# Minibinder variants against a Pedobacter DUF1292 protein

The target is a DUF1292 domain-containing protein from Pedobacter.

Target sequence: MKSFDIQLLESHLTIEPQDNGTYRVMEGEDKLGVIYPEPTGDQVIWTTHDEMEFDFVQQIGELIAEHNM

Starting binder: SSKAEELLKKVENFLEEILKKYDVSEEIKNELLGMYEELAEALSEAEGSDAEAEKIYKDMKSDIYSFADYLARRQAAEAQ

Co-folded model of the target and the binder:
Amino acid sequence: MKSFDIQLLESHLTIEPQDNGTYRVMEGEDKLGVIYPEPTGDQVIWTTHDEMEFDFVQQIGELIAEHNM
Amino acid sequence: SSKAEELLKKVENFLEEILKKYDVSEEIKNELLGMYEELAEALSEAEGSDAEAEKIYKDMKSDIYSFADYLARRQAAEAQ
Repeated sequence: MKSFDIQLLESHLTIEPQDNGTYRVMEGEDKLGVIYPEPTGDQVIWTTHDEMEFDFVQQIGELIAEHNM
Repeated sequence: SSKAEELLKKVENFLEEILKKYDVSEEIKNELLGMYEELAEALSEAEGSDAEAEKIYKDMKSDIYSFADYLARRQAAEAQ
């Protein structure tokens, strides 16, 4: 599985997809956290166990979903 | 050594709770146990440094907790 870059506002992030269906979010050498999609009824909510702001995580998840299309 | 042991116990308790609550496959269980063993080895190499133990814990907990929680939620969603 191949890493890819996204641009979110002023942040340049590298997304590292994991074999288990989760995604590592990197900013340069800094690991910001791991996020993953949670199916919730009709929607997908992106979730993390790391200290990342909710809206930031959702925006990253939307870009990941677009990349995977 | 008590900091490293304390942190490792926290992860162990979380994993035990997940494994009791969800009926995960043997393959997933073995993968989670492998990640736990890697954490235990890394923490043992950091004994004597509470700061290093905390850093290792935060990094490796991120991967372990996210994987376990993602699988549990995905399994619950697919069970309907």

All structures and binding effects described here come from computation, not from measurement.

## Along the binder's third helix

D63Q+Y70H is worth a look, because it is predicted to impair binding relative to the starting design, our first baseline. The substitutions remove a negative charge and shrink an aromatic ring on helix 3. Neither design can be placed reliably on the target, so contacts cannot explain the drop.

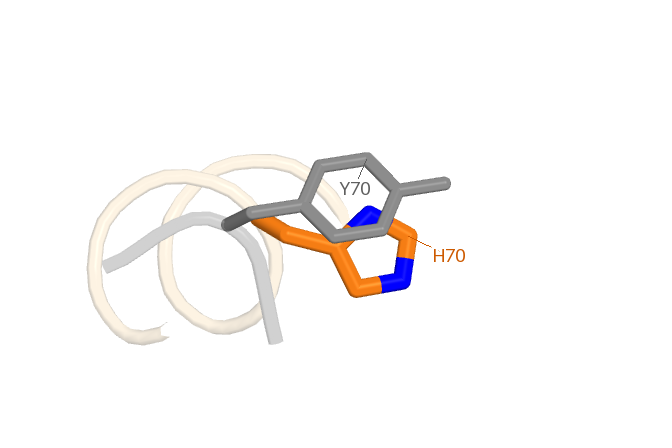
Y70H, with the old binder laid onto the new pose: the old side chain is gray and the new one orange, while target residues, blue in close-ups, are too distant to be drawn. Dashes in these pictures mark polar contacts in a single prediction; the text counts only contacts that most of the models share.

For I64L, the model expects binding to fall. Leucine keeps the size and hydrophobicity of binder Ile64 but moves its branch point. The binding mode is uncertain with either, leaving the cause open.

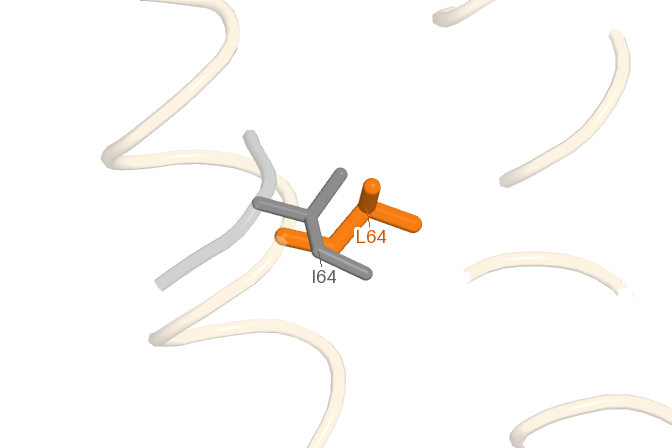
I64L, with no target residue near enough to draw.

With R73N, the binder's predicted hold on the target loosens. A long, positive side chain on helix 3 becomes a short amide, again without a trustworthy complex to interpret.

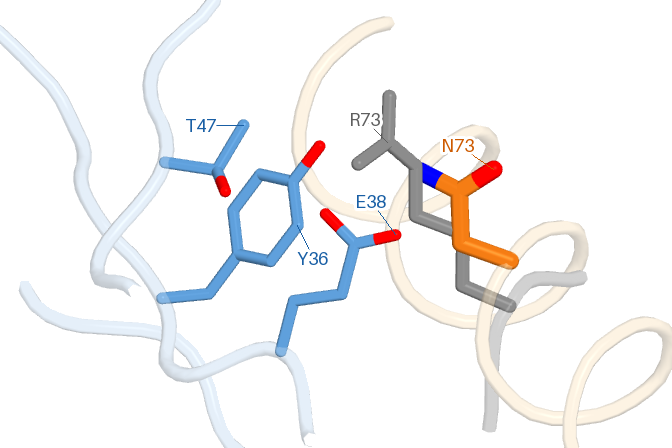
R73N with target Tyr36, Glu38 and Thr47.

If we introduce S62D+Y65L, we see looser computed binding. Helix 3 gains a carboxylate and loses an aromatic ring. Its placement remains unresolved, and the two effects cannot be separated.

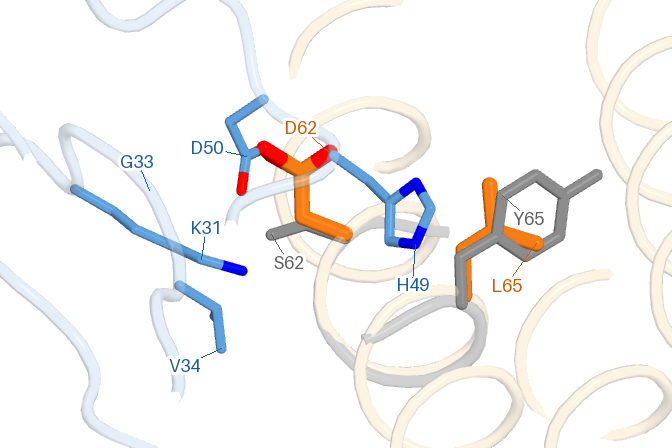
S62D+Y65L with target Lys31, Val34, His49 and Asp50.

The predicted affinity conferred by S66P+F67M trails that of the baseline. Proline lacks a backbone amide hydrogen and may distort helix 3, though no dependable structure of the complex supports that inference. The starting design remains the baseline.

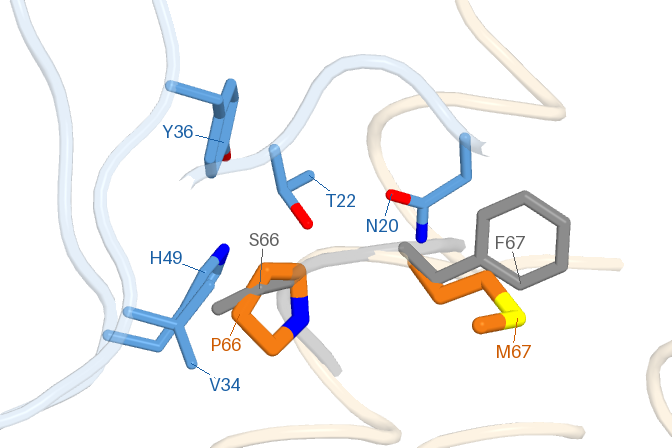
S66P+F67M with target Asn20, Thr22, Val34 and Tyr36.

Looking at F67A, the modelled binding verdict is strongly favorable. The binder now adopts a well-defined position, with its Ala67 just grazing target Asn20 and Thr22. Since alanine makes so little contact, the gain probably comes from removing a bulky ring that keeps helix 3 from settling against the target's strands. F67A is carried forward.

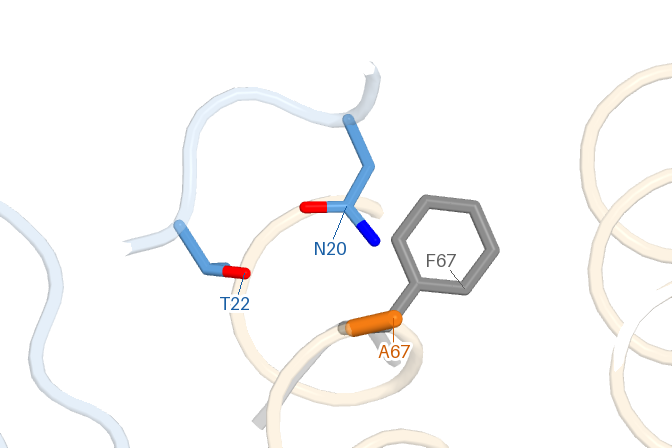
F67A with target Asn20 and Thr22.

## The target's strands and flanking loops

Y70E merits a look, because the prediction is that it probably impairs binding. Binder Tyr70 lies against target Asn20, Gly21, Thr22, Tyr36, Pro37 and Pro39, whereas glutamate keeps only Gly21 and Thr22. Binder Arg74 leaves target Pro39 for a hydrogen bond to the target's Asn20 backbone, and binder Ser62 and Ser66 gain some packing. These additions seem not to replace the ring's broad surface.

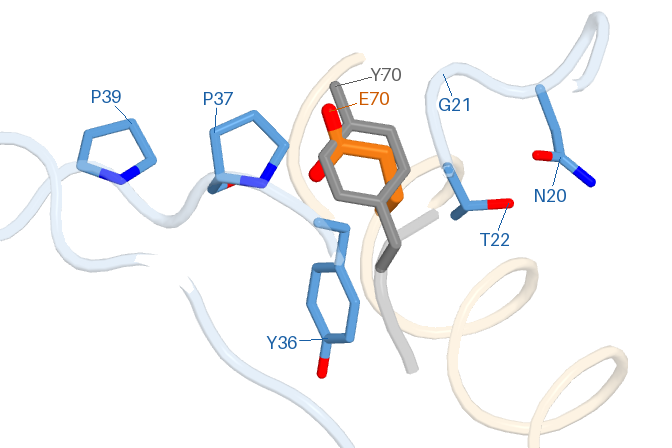
Y70E with target Gly21, Thr22, Tyr36, Pro37 and Pro39.

For S62N, binding is expected to fall. Binder Ser62 hydrogen-bonds to target Lys31 and Asp50, linking a strand and a loop. Asparagine retains only the Asp50 bond, although binder Ala67 settles closer to target Asn20. The compact hydroxyl appears to fit this polar spot better than the longer amide.

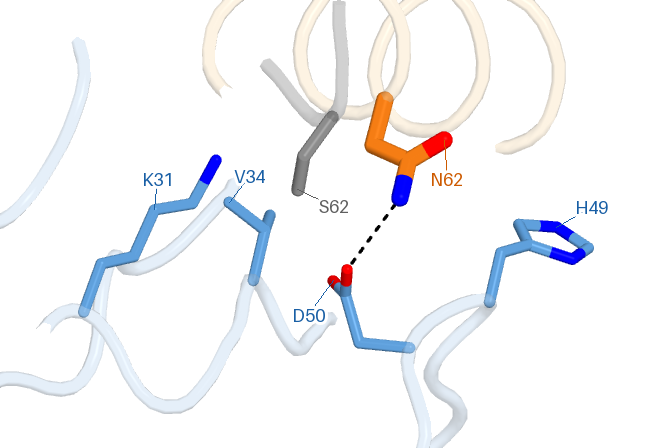
S62N with target Lys31, Val34, His49 and Asp50.

With Y65L+A67L, the modelled hold loosens greatly. Binder Tyr65 rests on target His49, which leucine hardly reaches. Binder Leu67 presses on target Asn20, while binder Tyr70 loses target Asn20 and Pro37, and binder Arg73 shifts from target Pro39 to Glu38. New salt bridges from binder Asp59 to target Arg24 and Lys31 do not compensate. Lost packing at position 65, renewed bulk at 67, or both could be responsible.

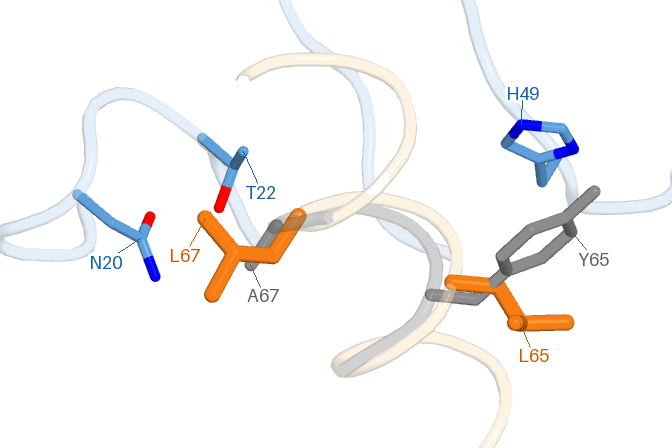
Y65L+A67L with target Asn20, Thr22 and His49.

If we introduce D59I+Y65E, we see much looser predicted binding. Binder position 59 keeps its packing and backbone hydrogen bond with target Lys31, and position 65 still meets target His49. However, binder Ser66 loses target Tyr36, and binder Arg73 and Arg74 lose target Pro39, even as binder Lys55 gains a salt bridge to target Glu29. The cost may lie in this poorer seating of the helix, or in removing an acid beside a target lysine.

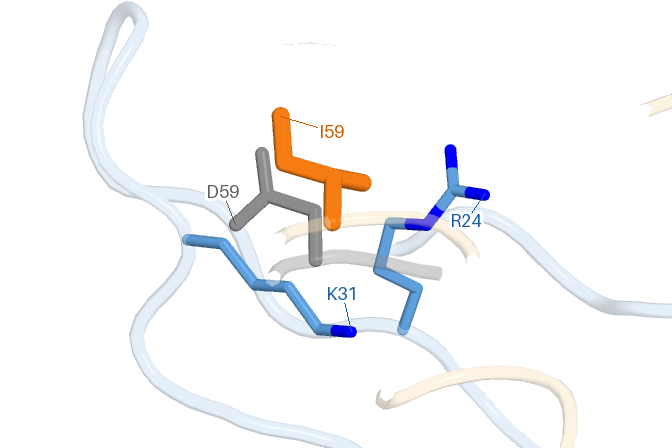
D59I with target Arg24 and Lys31.

The computed affinity conferred by K55R+A67R falls far short of the baseline's. In the baseline, binder Lys55 only brushes target Glu29, as binder Ala67 does target Asn20 and Thr22. The variant has no well-defined binding mode. That fits a lack of room at position 67, although K55R is not tested alone.

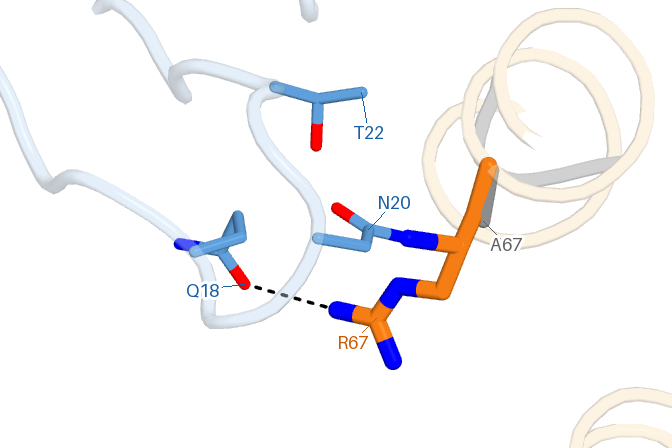
A67R with target Gln18, Asn20 and Thr22.

Looking at Y70M, the predicted verdict is unfavorable. Methionine preserves the contacts with target Gly21, Thr22 and Tyr36 but gives up Asn20, Pro37 and Pro39. Binder Arg73 and Arg74 also come away from target Pro39, despite some new packing along the helix. A flexible hydrophobic chain seems a poor substitute for a flat ring here.

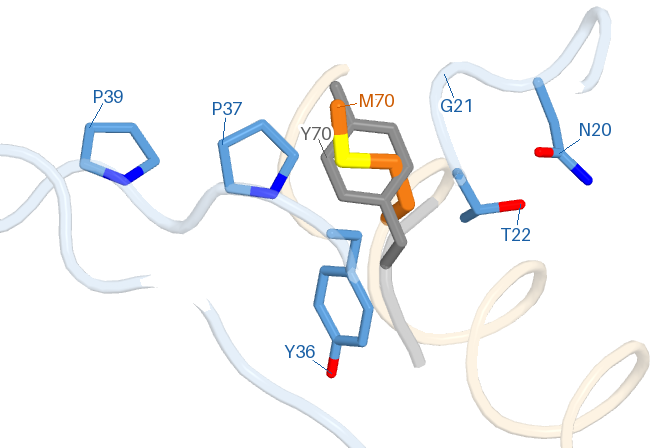
Y70M with target Gly21, Thr22, Tyr36, Pro37 and Pro39.

L15K+Y65R is worth a look, because it leaves predicted binding about where it is. Binder position 15, on helix 1, has no lasting target contact before or after. Binder Arg65 lies against target His49 as tyrosine does, while binder Arg74 loses target Pro39. Arginine's flat guanidinium group may stand in for the ring. The baseline still carries F67A alone.

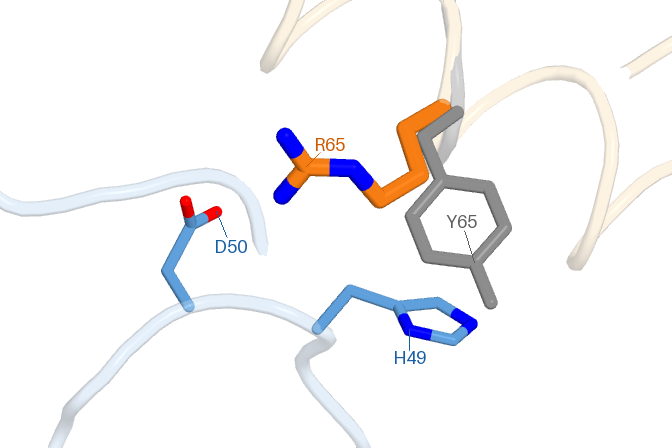
Y65R with target His49 and Asp50.

## Around target Tyr36 and Pro39

For R74K, the model expects binding to rise sharply. Both side chains rest on target Pro39. Elsewhere, binder Asp59 gains a salt bridge to target Lys31, and binder Tyr70 loses target Asn20. The slimmer lysine may let the helix seat better, but the contacts do not fully explain so large a gain. R74K joins F67A in the baseline.

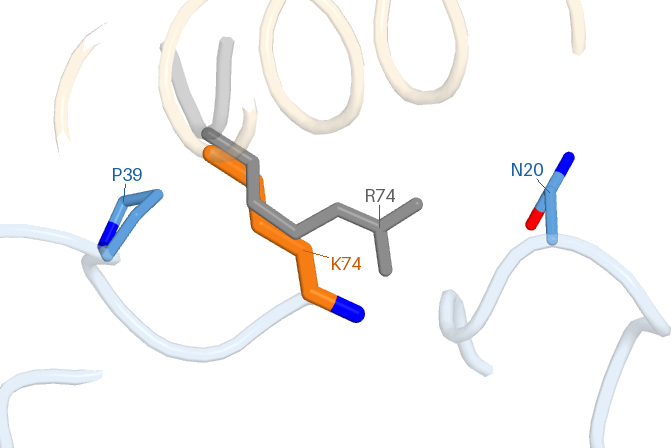
R74K with target Asn20 and Pro39.

With S66I+Y70L, the predicted hold becomes far looser. In the baseline, binder Ser66 sits against target Val34 and Tyr36, and binder Tyr70 covers target Gly21, Thr22, Tyr36 and Pro37. The variant cannot be placed with confidence. Branched isoleucine may crowd the strands while leucine removes the ring's flat surface, but neither effect is isolated.

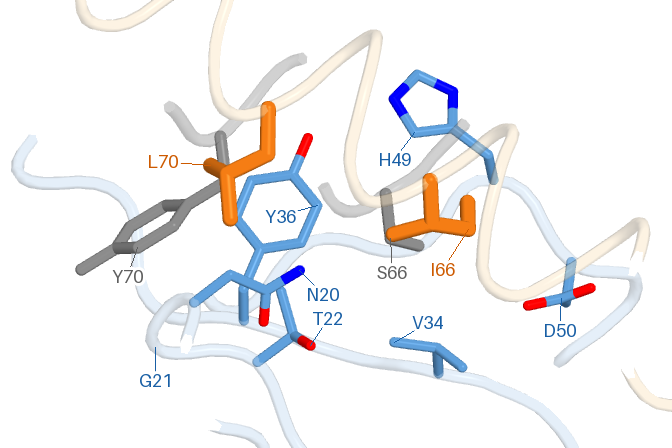
S66I+Y70L with target Gly21, Thr22, Val34 and Tyr36.

If we introduce Y70H, we see roughly steady computed binding. Histidine keeps the packing on target Gly21, Thr22 and Tyr36, loses Pro37, and adds a hydrogen bond to target Glu38. Binder Arg73 loses target Pro39. Set beside glutamate and methionine, this result suggests that an aromatic ring is what suits position 70. The baseline keeps tyrosine.

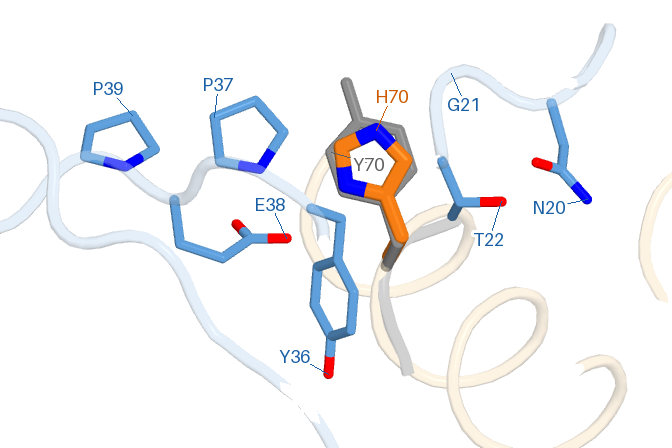
Y70H with target Gly21, Thr22, Tyr36, Pro37 and Glu38.

## Across the strands to target Arg24 and Lys31

The modelled affinity conferred by D63N+Y70R trails the baseline's by a wide margin. Binder Asp63 forms salt bridges with target Arg24 and Lys31, which neutral asparagine cannot do. Arginine meanwhile puts a flexible, charged chain where the binder's ring lies on target Gly21, Thr22, Tyr36 and Pro37. No reliable complex emerges, and either substitution could be the cause.

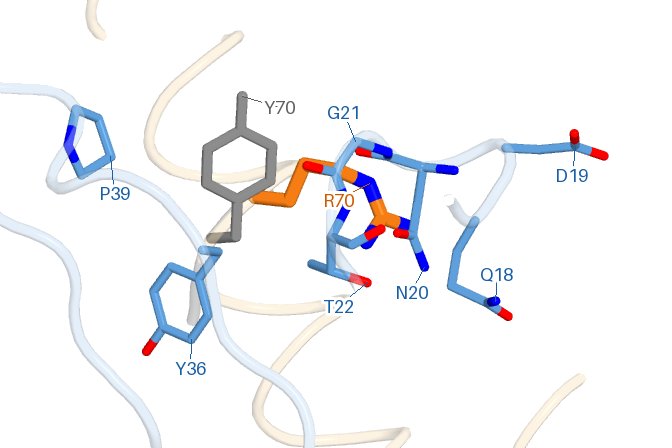
Y70R, with the variant laid onto the earlier design's pose, beside target Asn20, Gly21, Thr22, Tyr36 and Pro39.

Looking at L33I+S66A, the computed verdict is favorable. Binder position 33, on helix 2, makes no persistent target contact with either side chain. Binder Ala66 keeps serine's contacts with target Val34 and Tyr36 and adds Thr22. A methyl group suits this largely nonpolar patch, and alanine favors a helix, so S66A is the likelier contributor, though L33I could act through the binder's fold. Both are carried forward.

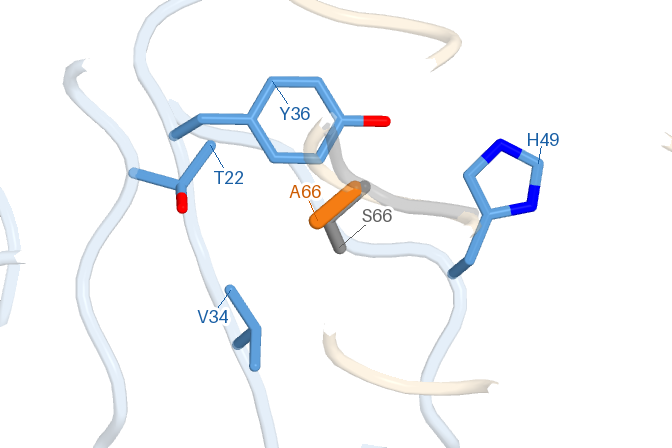
S66A with target Thr22, Val34, Tyr36 and His49.

D63Y+R73H deserves a look, because it is predicted to impair binding severely. In the baseline, binder Asp63 pairs with target Arg24 and Lys31, while binder Arg73 pairs with target Glu38 and leans on Pro39. The variant's position on the target becomes uncertain, plausibly because it loses salt bridges on both sides of the central packing. Neither substitution is kept.

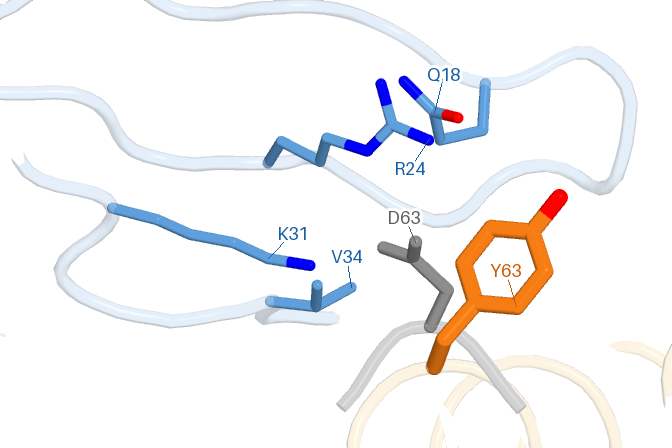
D63Y, with the variant laid onto the earlier design's pose, beside target Gln18, Arg24, Lys31 and Val34.

## The whole interface

The best design is L33I+S66A+F67A+R74K, predicted to bind far better than the start and to form a well-defined interface.

Final binder: SSKAEELLKKVENFLEEILKKYDVSEEIKNELIGMYEELAEALSEAEGSDAEAEKIYKDMKSDIYAAADYLARKQAAEAQ

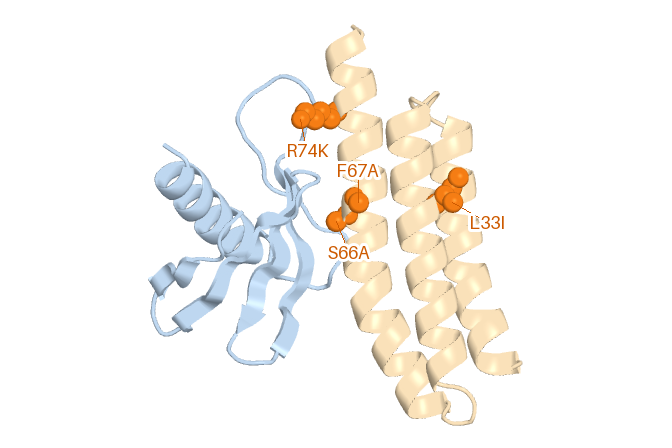
The final complex, with the target pale blue, the binder pale orange and side chains that differ from the start as orange spheres.

The predictions favor a helix lying close against the target's strands, with small side chains at its center. Binder Ala66 fits against target Thr22, Val34 and Tyr36, and binder Ala67 appears to leave room for target Asn20 and Thr22. Binder position 70 does best with a ring, tyrosine or histidine, over target Gly21, Thr22 and Tyr36. Binder position 65 accepts tyrosine or arginine against target His49.

Around this center, the predictions favor complementary polar groups: binder Asp59 with target Lys31, binder Asp63 with target Arg24 and Lys31, binder Ser62 with target Asp50, and binder Arg73 with target Glu38. Lysine is preferred to arginine at binder position 74, beside target Pro39. Binder Phe14, Asp69, Leu71 and Ala77 also touch the target, but no variant tests them.

The predictions argue against phenylalanine at binder position 67, asparagine at 62, and methionine or probably glutamate at 70. Paired substitutions suggest, less directly, also avoiding other bulky residues at 67, proline or isoleucine at 66, leucine or glutamate at 65, and loss of the acids at 59 and 63.